Mutating a minibinder against a cold shock domain-containing protein

A tryptophan, set on a strand beside a cluster of phenylalanines and ringed by lysines, marks the site studied here. The target was a cold shock domain-containing protein from Alphaproteobacteria, and the binder a helical design of 63 residues. All structures and binding outcomes here were computed, and none came from an assay.

Target sequence: MRQGKVKWYNGKKCFGFITPDTPNENGNTDDVFVHSSSLKAAGIRFLNENDIVEFEEEVRNDKLSATTITLIQRDEESARRFQERRAERRRAIEDRKQREEKSTRRGFAFWKK

Starting binder sequence: SPNPSPAEEAKAAAFAIADLIDLVKEGEIEEARNFIEDFKGSDFPELGEILQRIYDEMMKAMQ

Modelled complex:
């Protein structure tokens, strides 16, 4: 097994990449492809940038793919950013709803001379 | 989660195709189908369709 940091992962697109910390047995330092199925098998719901993982890999057509993944440590900065974006999105949705309700109420005063 | 660029999606397609081919060659047919369906149901369905076509051709050749 090798250790690496998540370069990025997009759960909506079902894939991402890991940057290994060390070369493999062949001296290969390339990024390692991750599919959501490997995360599901490990009980991992998502990965954030710079999360530390341990993984096994296979070479497929000269490309590295992760086969087994273990989450070692969440990156605290990335986790904080993720929660801030979630909170910001929820607030934006609520603000849009309130503006829409307010706009609808004002539309009734159109007949005045 | 950052949204990957078209170049990153093209790179991912090459990796996913290699993974699919190996799954089929190893006889992991249910896993191959689940792999395809994951992409078809994702925000990257174009890759799912590519993988489906490759899978269908491989299964046909094995008959």
């Amino acid at each position: 097994m090798r250790q690496g940091k998540v370069k990025w992962y997009n759960g909506k697109k079902c894939f991402g990449f890991i940057t290994p910390d060390t070369p493999n047995e062949n001296g290969n330092t390339d990024d390692v492809f991750v599919h959501s199925s490997s995360l599901k098998a490990a009980g991992i719901r998502f990965l954030n940038e710079n999360d530390i993982v341990e993984f096994e890999e296979e070479v497929r057509n000269d490309k590295l793919s992760a086969t087994t993944i273990t989450l070692i440590q969440r990156d605290e900065e990335s986790a904080r950013r993720f929660q801030e974006r979630r909170a910001e999105r929820r607030r934006a949705i609520e603000d849009r709803k309130q503006r829409e309700e307010k706009s609808t109420r004002r539309g009734f005063a159109f007949w005045k001379k | 989660s950052p949204n990957p660029s078209p170049a990153e999606e093209a790179k991912a397609a090459a990796f996913a195709i290699a993974d699919l081919i190996d799954l089929v060659k190893e006889g992991e047919i249910e896993e191959a189908r689940n792999f395809i369906e994951d992409f078809k149901g994702s925000d990257f369905p174009e890759l799912g369709e590519i993988l489906q076509r490759i899978y269908d051709e491989m299964m046909k050749a094995m008959q």

In the starting model, the binder's first helix lay across target W8, F15, F17 and F33 and reached target R60 and K63. Its second helix met target H35, and the following loop ran past target K12 and K13. Each step mutated the working design, meaning the best binder so far, and was compared with it.

The P2E/A14T/A16M variant was predicted to perform far worse against the target than the starting design. Binder P2 had made a backbone hydrogen bond to target N10, while A14 and A16 in the first helix lay against target K63 and near F33. Larger side chains may have crowded the helix, but the variant had no reliable placement to confirm this.

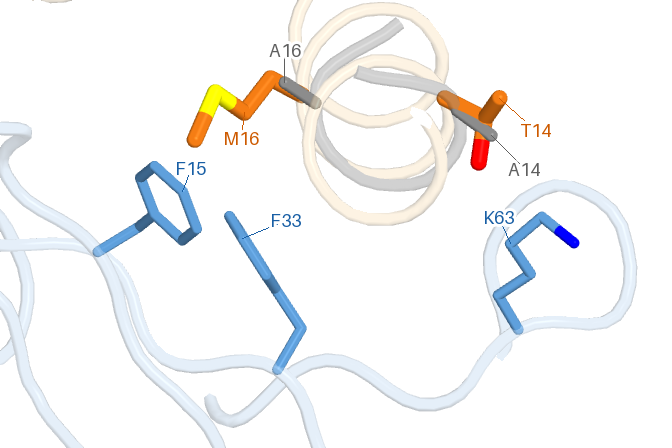
Binder A16M and A14T near target F15, F33 and K63, with old side chains gray, new ones orange and target residues blue. Throughout, dashed lines are the polar contacts of just the one model drawn; only those that persist from model to model count as bonds in the text.

After E8R/A14E/F15N, the binder showed a large loss in predicted affinity and could not be placed with confidence. Binder E8 had hydrogen-bonded to target W8, and binder F15 had nestled among target F17, F33, K63 and L64. A small polar asparagine would cover that surface poorly, though any of the mutations could have contributed.

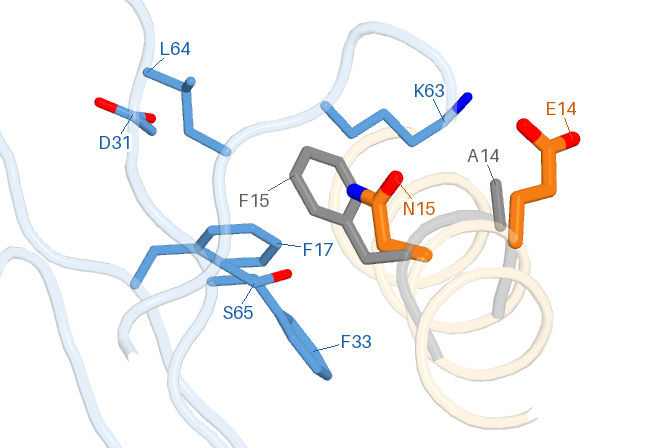
Binder F15N and A14E, overlaid on the earlier pose, with target F17, F33, K63 and L64.

With A12G, predicted affinity increased. The binder's alanine had pressed against target F15, whereas glycine lightly brushed target F15, F17 and F33. Glycine usually destabilizes a helix, but removing the methyl group may have let this one settle more comfortably over the rings. Binder D43 also gained a backbone hydrogen bond to target K13. This variant became the working design.

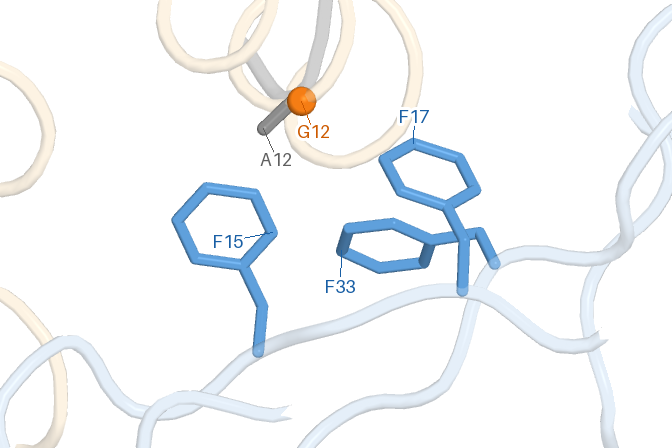
Binder A12G facing target F15, F17 and F33.

The A18E/F39Y/D43S variant was predicted to bind far less strongly than the working design. Binder A18 had touched target R60, F39 in the second helix had rested against target C14, F15 and H35, and D43 had held the loop at target K12 and K13. A hydroxyl at position 39 might have been hard to accommodate, but no dependable pose emerged to identify a cause.

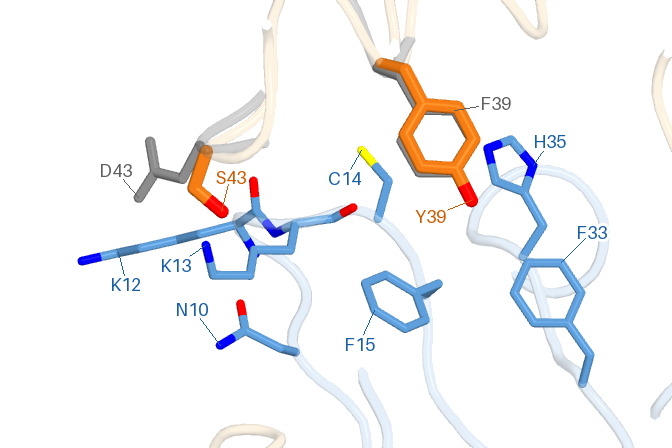
Binder F39Y and D43S, overlaid on the earlier pose, with target K12, K13, C14, F15 and H35.

P4S/K11Y/F35H sharply weakened predicted affinity and left the binding mode unresolved. Binder P4 had leaned on target W8, N10 and K13, F35 had met target H35, and K11 had combined contact with target F17 and a salt bridge to D31. Tyrosine could not supply that charge, and the other replacements made nonpolar contact points more polar.

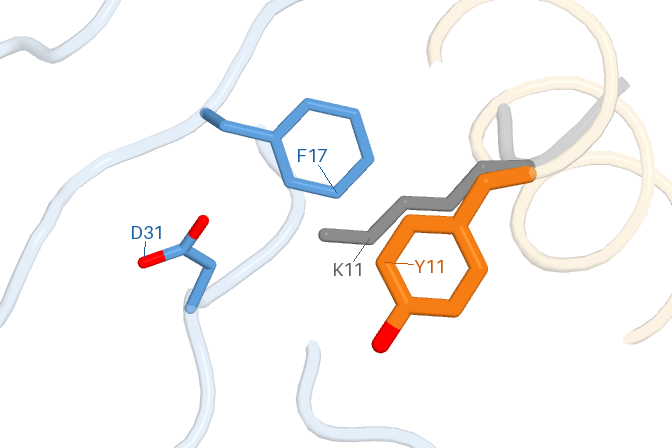
Binder K11Y beside target F17 and D31.

Against the target, N3D/E8F/E9Q performed far worse in the predictions. Binder position 3 lost its hydrogen bond to target N10, and position 9 traded a salt bridge to target K13 for a hydrogen bond. The new phenylalanine reached target K7, W8 and F17 but could not hydrogen-bond to W8. The added nonpolar contact apparently did not repay the combined polar losses.

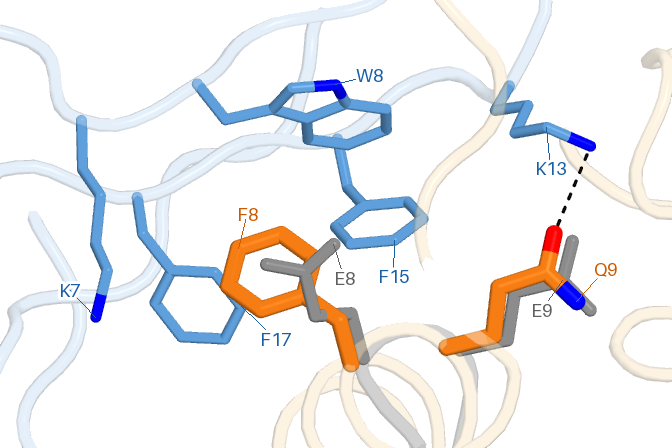
Binder E8F and E9Q with target K7, W8, K13 and F17.

After A14E/F15Y/E26K, the binder showed a gain in predicted affinity. Tyrosine kept the phenylalanine's contacts with target F17, F33, K63 and L64, and binder E14 only grazed target K63. At binder position 26, a like-charge pairing with target E58 became a salt bridge, although the lysine also approached target R60. That charge reversal was a plausible contributor, but it was not tested alone. All three mutations entered the working design.

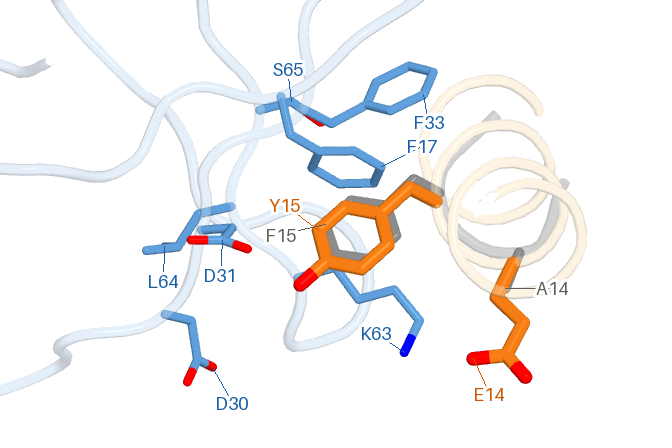
Binder F15Y and A14E among target F17, F33, K63 and L64.

With E8A/F39R/S42A, computed affinity fell steeply, and no convincing complex formed. The mutations removed binder side chains that had met target W8, the C14/F15/H35 patch and K13, respectively. Arginine at position 39 would bring a charge onto a largely nonpolar patch near target lysines, which may have been especially costly.

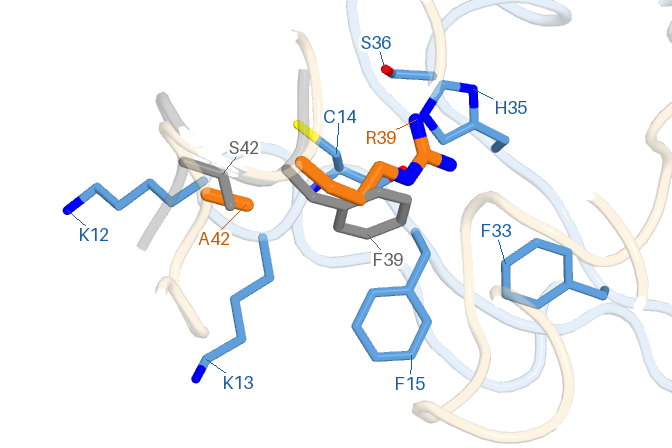
Binder F39R and S42A, overlaid on the earlier pose, with target K13, C14, F15 and H35.

The S1N/Y15I/A16K variant was expected to bind much less strongly, and its position on the target was uncertain. Binder S1 had made no lasting contact. Isoleucine, however, removed the flat ring lying against target F17 and F33, and lysine put a long, charged chain where alanine had just reached F33. Either could have disturbed the aromatic center of the interface.

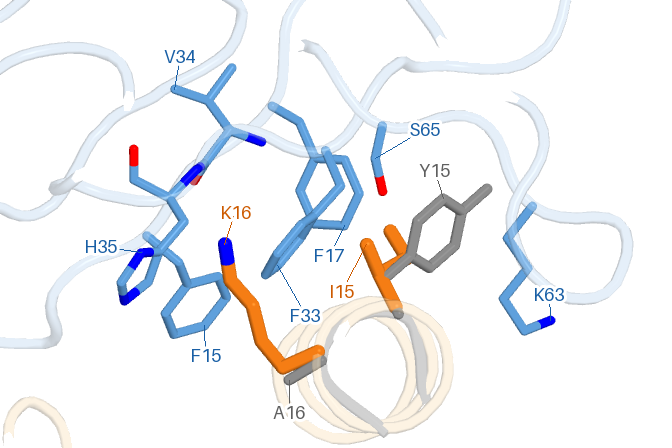
Binder Y15I and A16K, overlaid on the earlier pose, with target F15, F17, F33 and K63.

S42E alone greatly weakened predicted affinity, leaving no trustworthy pose. The serine, in the loop after the binder's second helix, had sat against target K13. A glutamate might seem a natural partner for lysine, but this spot perhaps lacked room for it, or the extra charge beside binder D43 unsettled the loop.

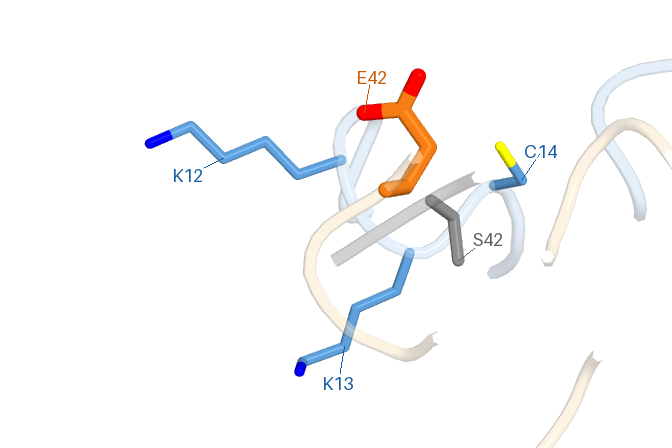
Binder S42E next to target K12, K13 and C14.

The S1K/Y15W/D43Y variant performed far worse than the working design in the predictions. The new lysine found no stable partner, and binder Y43 kept the backbone hydrogen bond to target K12. Tryptophan still met target F17, F33 and K63 but no longer L64. Binder N3 also lost its bond to target N10, and F39 its contact with C14, suggesting that the added bulk shifted the fit.

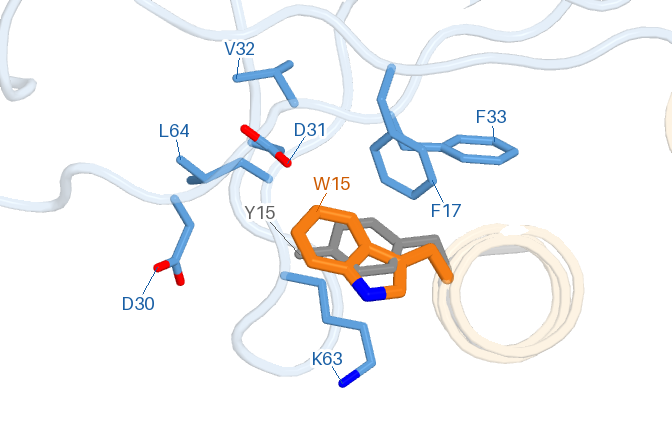
Binder Y15W with target F17, F33, K63 and L64.

After G12A/Y15W/D43G, the binder showed a large loss in modelled affinity. The restored alanine pressed on target W8, F15 and F17, tryptophan again missed target L64, and glycine kept only the backbone bond to target K12. Binder E8 also lost its close fit against target W8. Enlarging positions 12 and 15 together may have overfilled the aromatic face, though neither was isolated here.

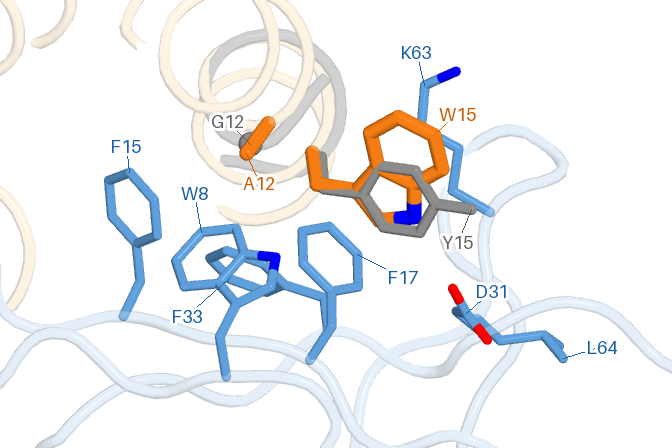
Binder Y15W and G12A over target W8, F15, F17 and F33.

With F39E, predicted affinity decreased. The binder's ring had covered target C14, F15 and H35, whereas glutamate offered only a hydrogen bond to H35. Binder D38 gained polar contacts with target S36 and K40, but the salt bridge from binder K11 to target D31 disappeared. The patch seemed to prefer nonpolar cover to a new hydrogen bond.

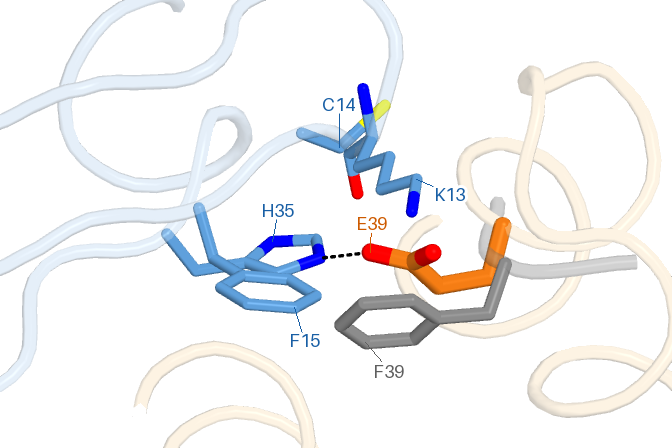
Binder F39E facing target C14, F15 and H35.

The K11H/E14Q/K26A variant was predicted to bind far less strongly. Histidine retained contact with target F17, and glutamine settled against target K63. However, the salt bridges from binder positions 11 and 26 to target D31 and E58 vanished, as did one from binder D22 to target R60. These losses probably outweighed the relief of like-charge repulsion near target K7 and R60.

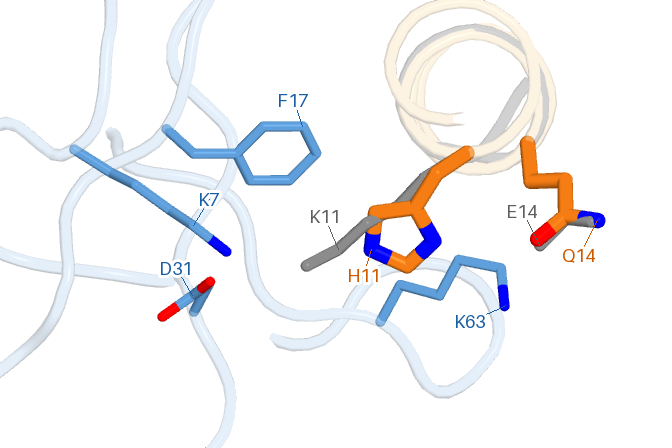
Binder K11H and E14Q with target K7, F17, D31 and K63.

E8Q left predicted affinity about as it was. Glutamine, similar in size to glutamate, still lay against target W8 but lost the hydrogen bond, suggesting that neither this bond nor the charge was essential. The working design kept E8.

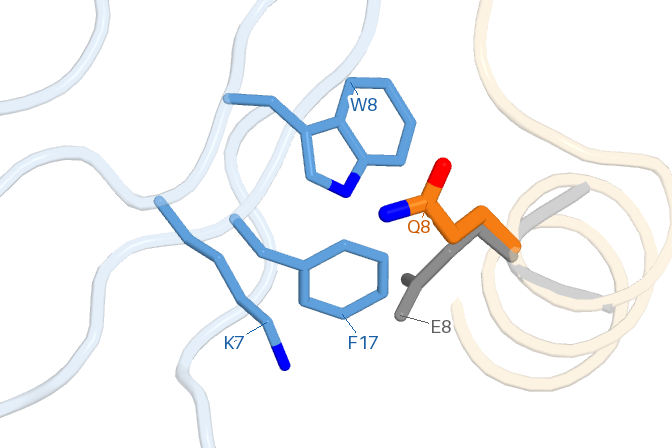
Binder E8Q beside target K7, W8 and F17.

Against the target, I17S/D19I/E49R was predicted to perform better than the working design. Binder positions 17 and 49 made no sustained target contact before or after. Position 19 gave up a salt bridge to target R60 and a hydrogen bond to S65, and isoleucine instead fitted against F33, R60 and S65. Binder Y15 gained a hydrogen bond to the backbone of target D31, and E14 and A16 drew closer to target K63 and F33. The Y15 contact with target L64 and the K26 bridge to target E58 were lost, so neither appeared indispensable. A nonpolar side chain beside target F33 may have helped, though it was not tested alone. All three mutations were kept.

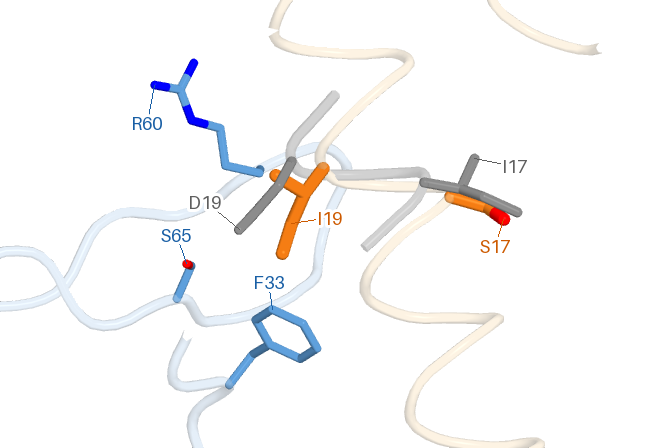
Binder D19I and I17S with target F33, R60 and S65.

This was the best design overall, carrying A12G/A14E/F15Y/I17S/D19I/E26K/E49R. It had a confidently modelled interface and was predicted to bind far better than the start.

Final binder sequence: SPNPSPAEEAKGAEYASAILIDLVKKGEIEEARNFIEDFKGSDFPELGRILQRIYDEMMKAMQ

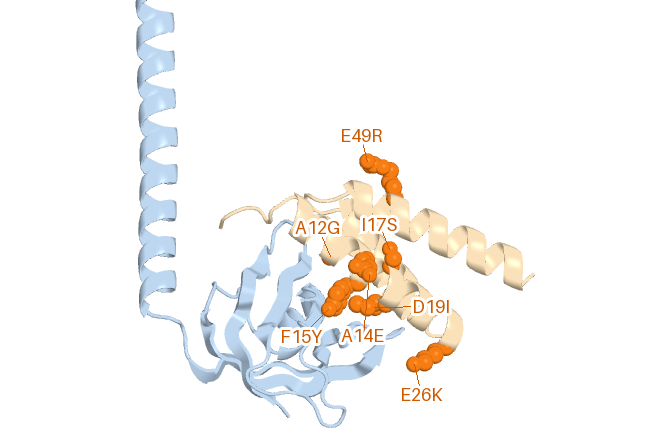
The final complex, with the target pale blue, the binder pale orange and side chains that differ from the start as orange spheres.

For this target, the predictions favored a close fit over its F15, F17 and F33, with glycine at binder position 12 and phenylalanine at 39. The best design added tyrosine at 15 and isoleucine at 19, though both arrived with other mutations. Binder position 8 accepted glutamate or glutamine against target W8.

Around that center, the favored design paired binder E9, K11, E14 and D22 with target K13, D31, K63 and R60, respectively, and kept a small serine at 42 beside the backbone bond from binder D43 to target K12. The predictions argued most directly against glutamate at binder positions 39 and 42. Less certainly, because other mutations came with them, they disfavored tryptophan or a nonaromatic residue at 15 and loss of the lysine at 11.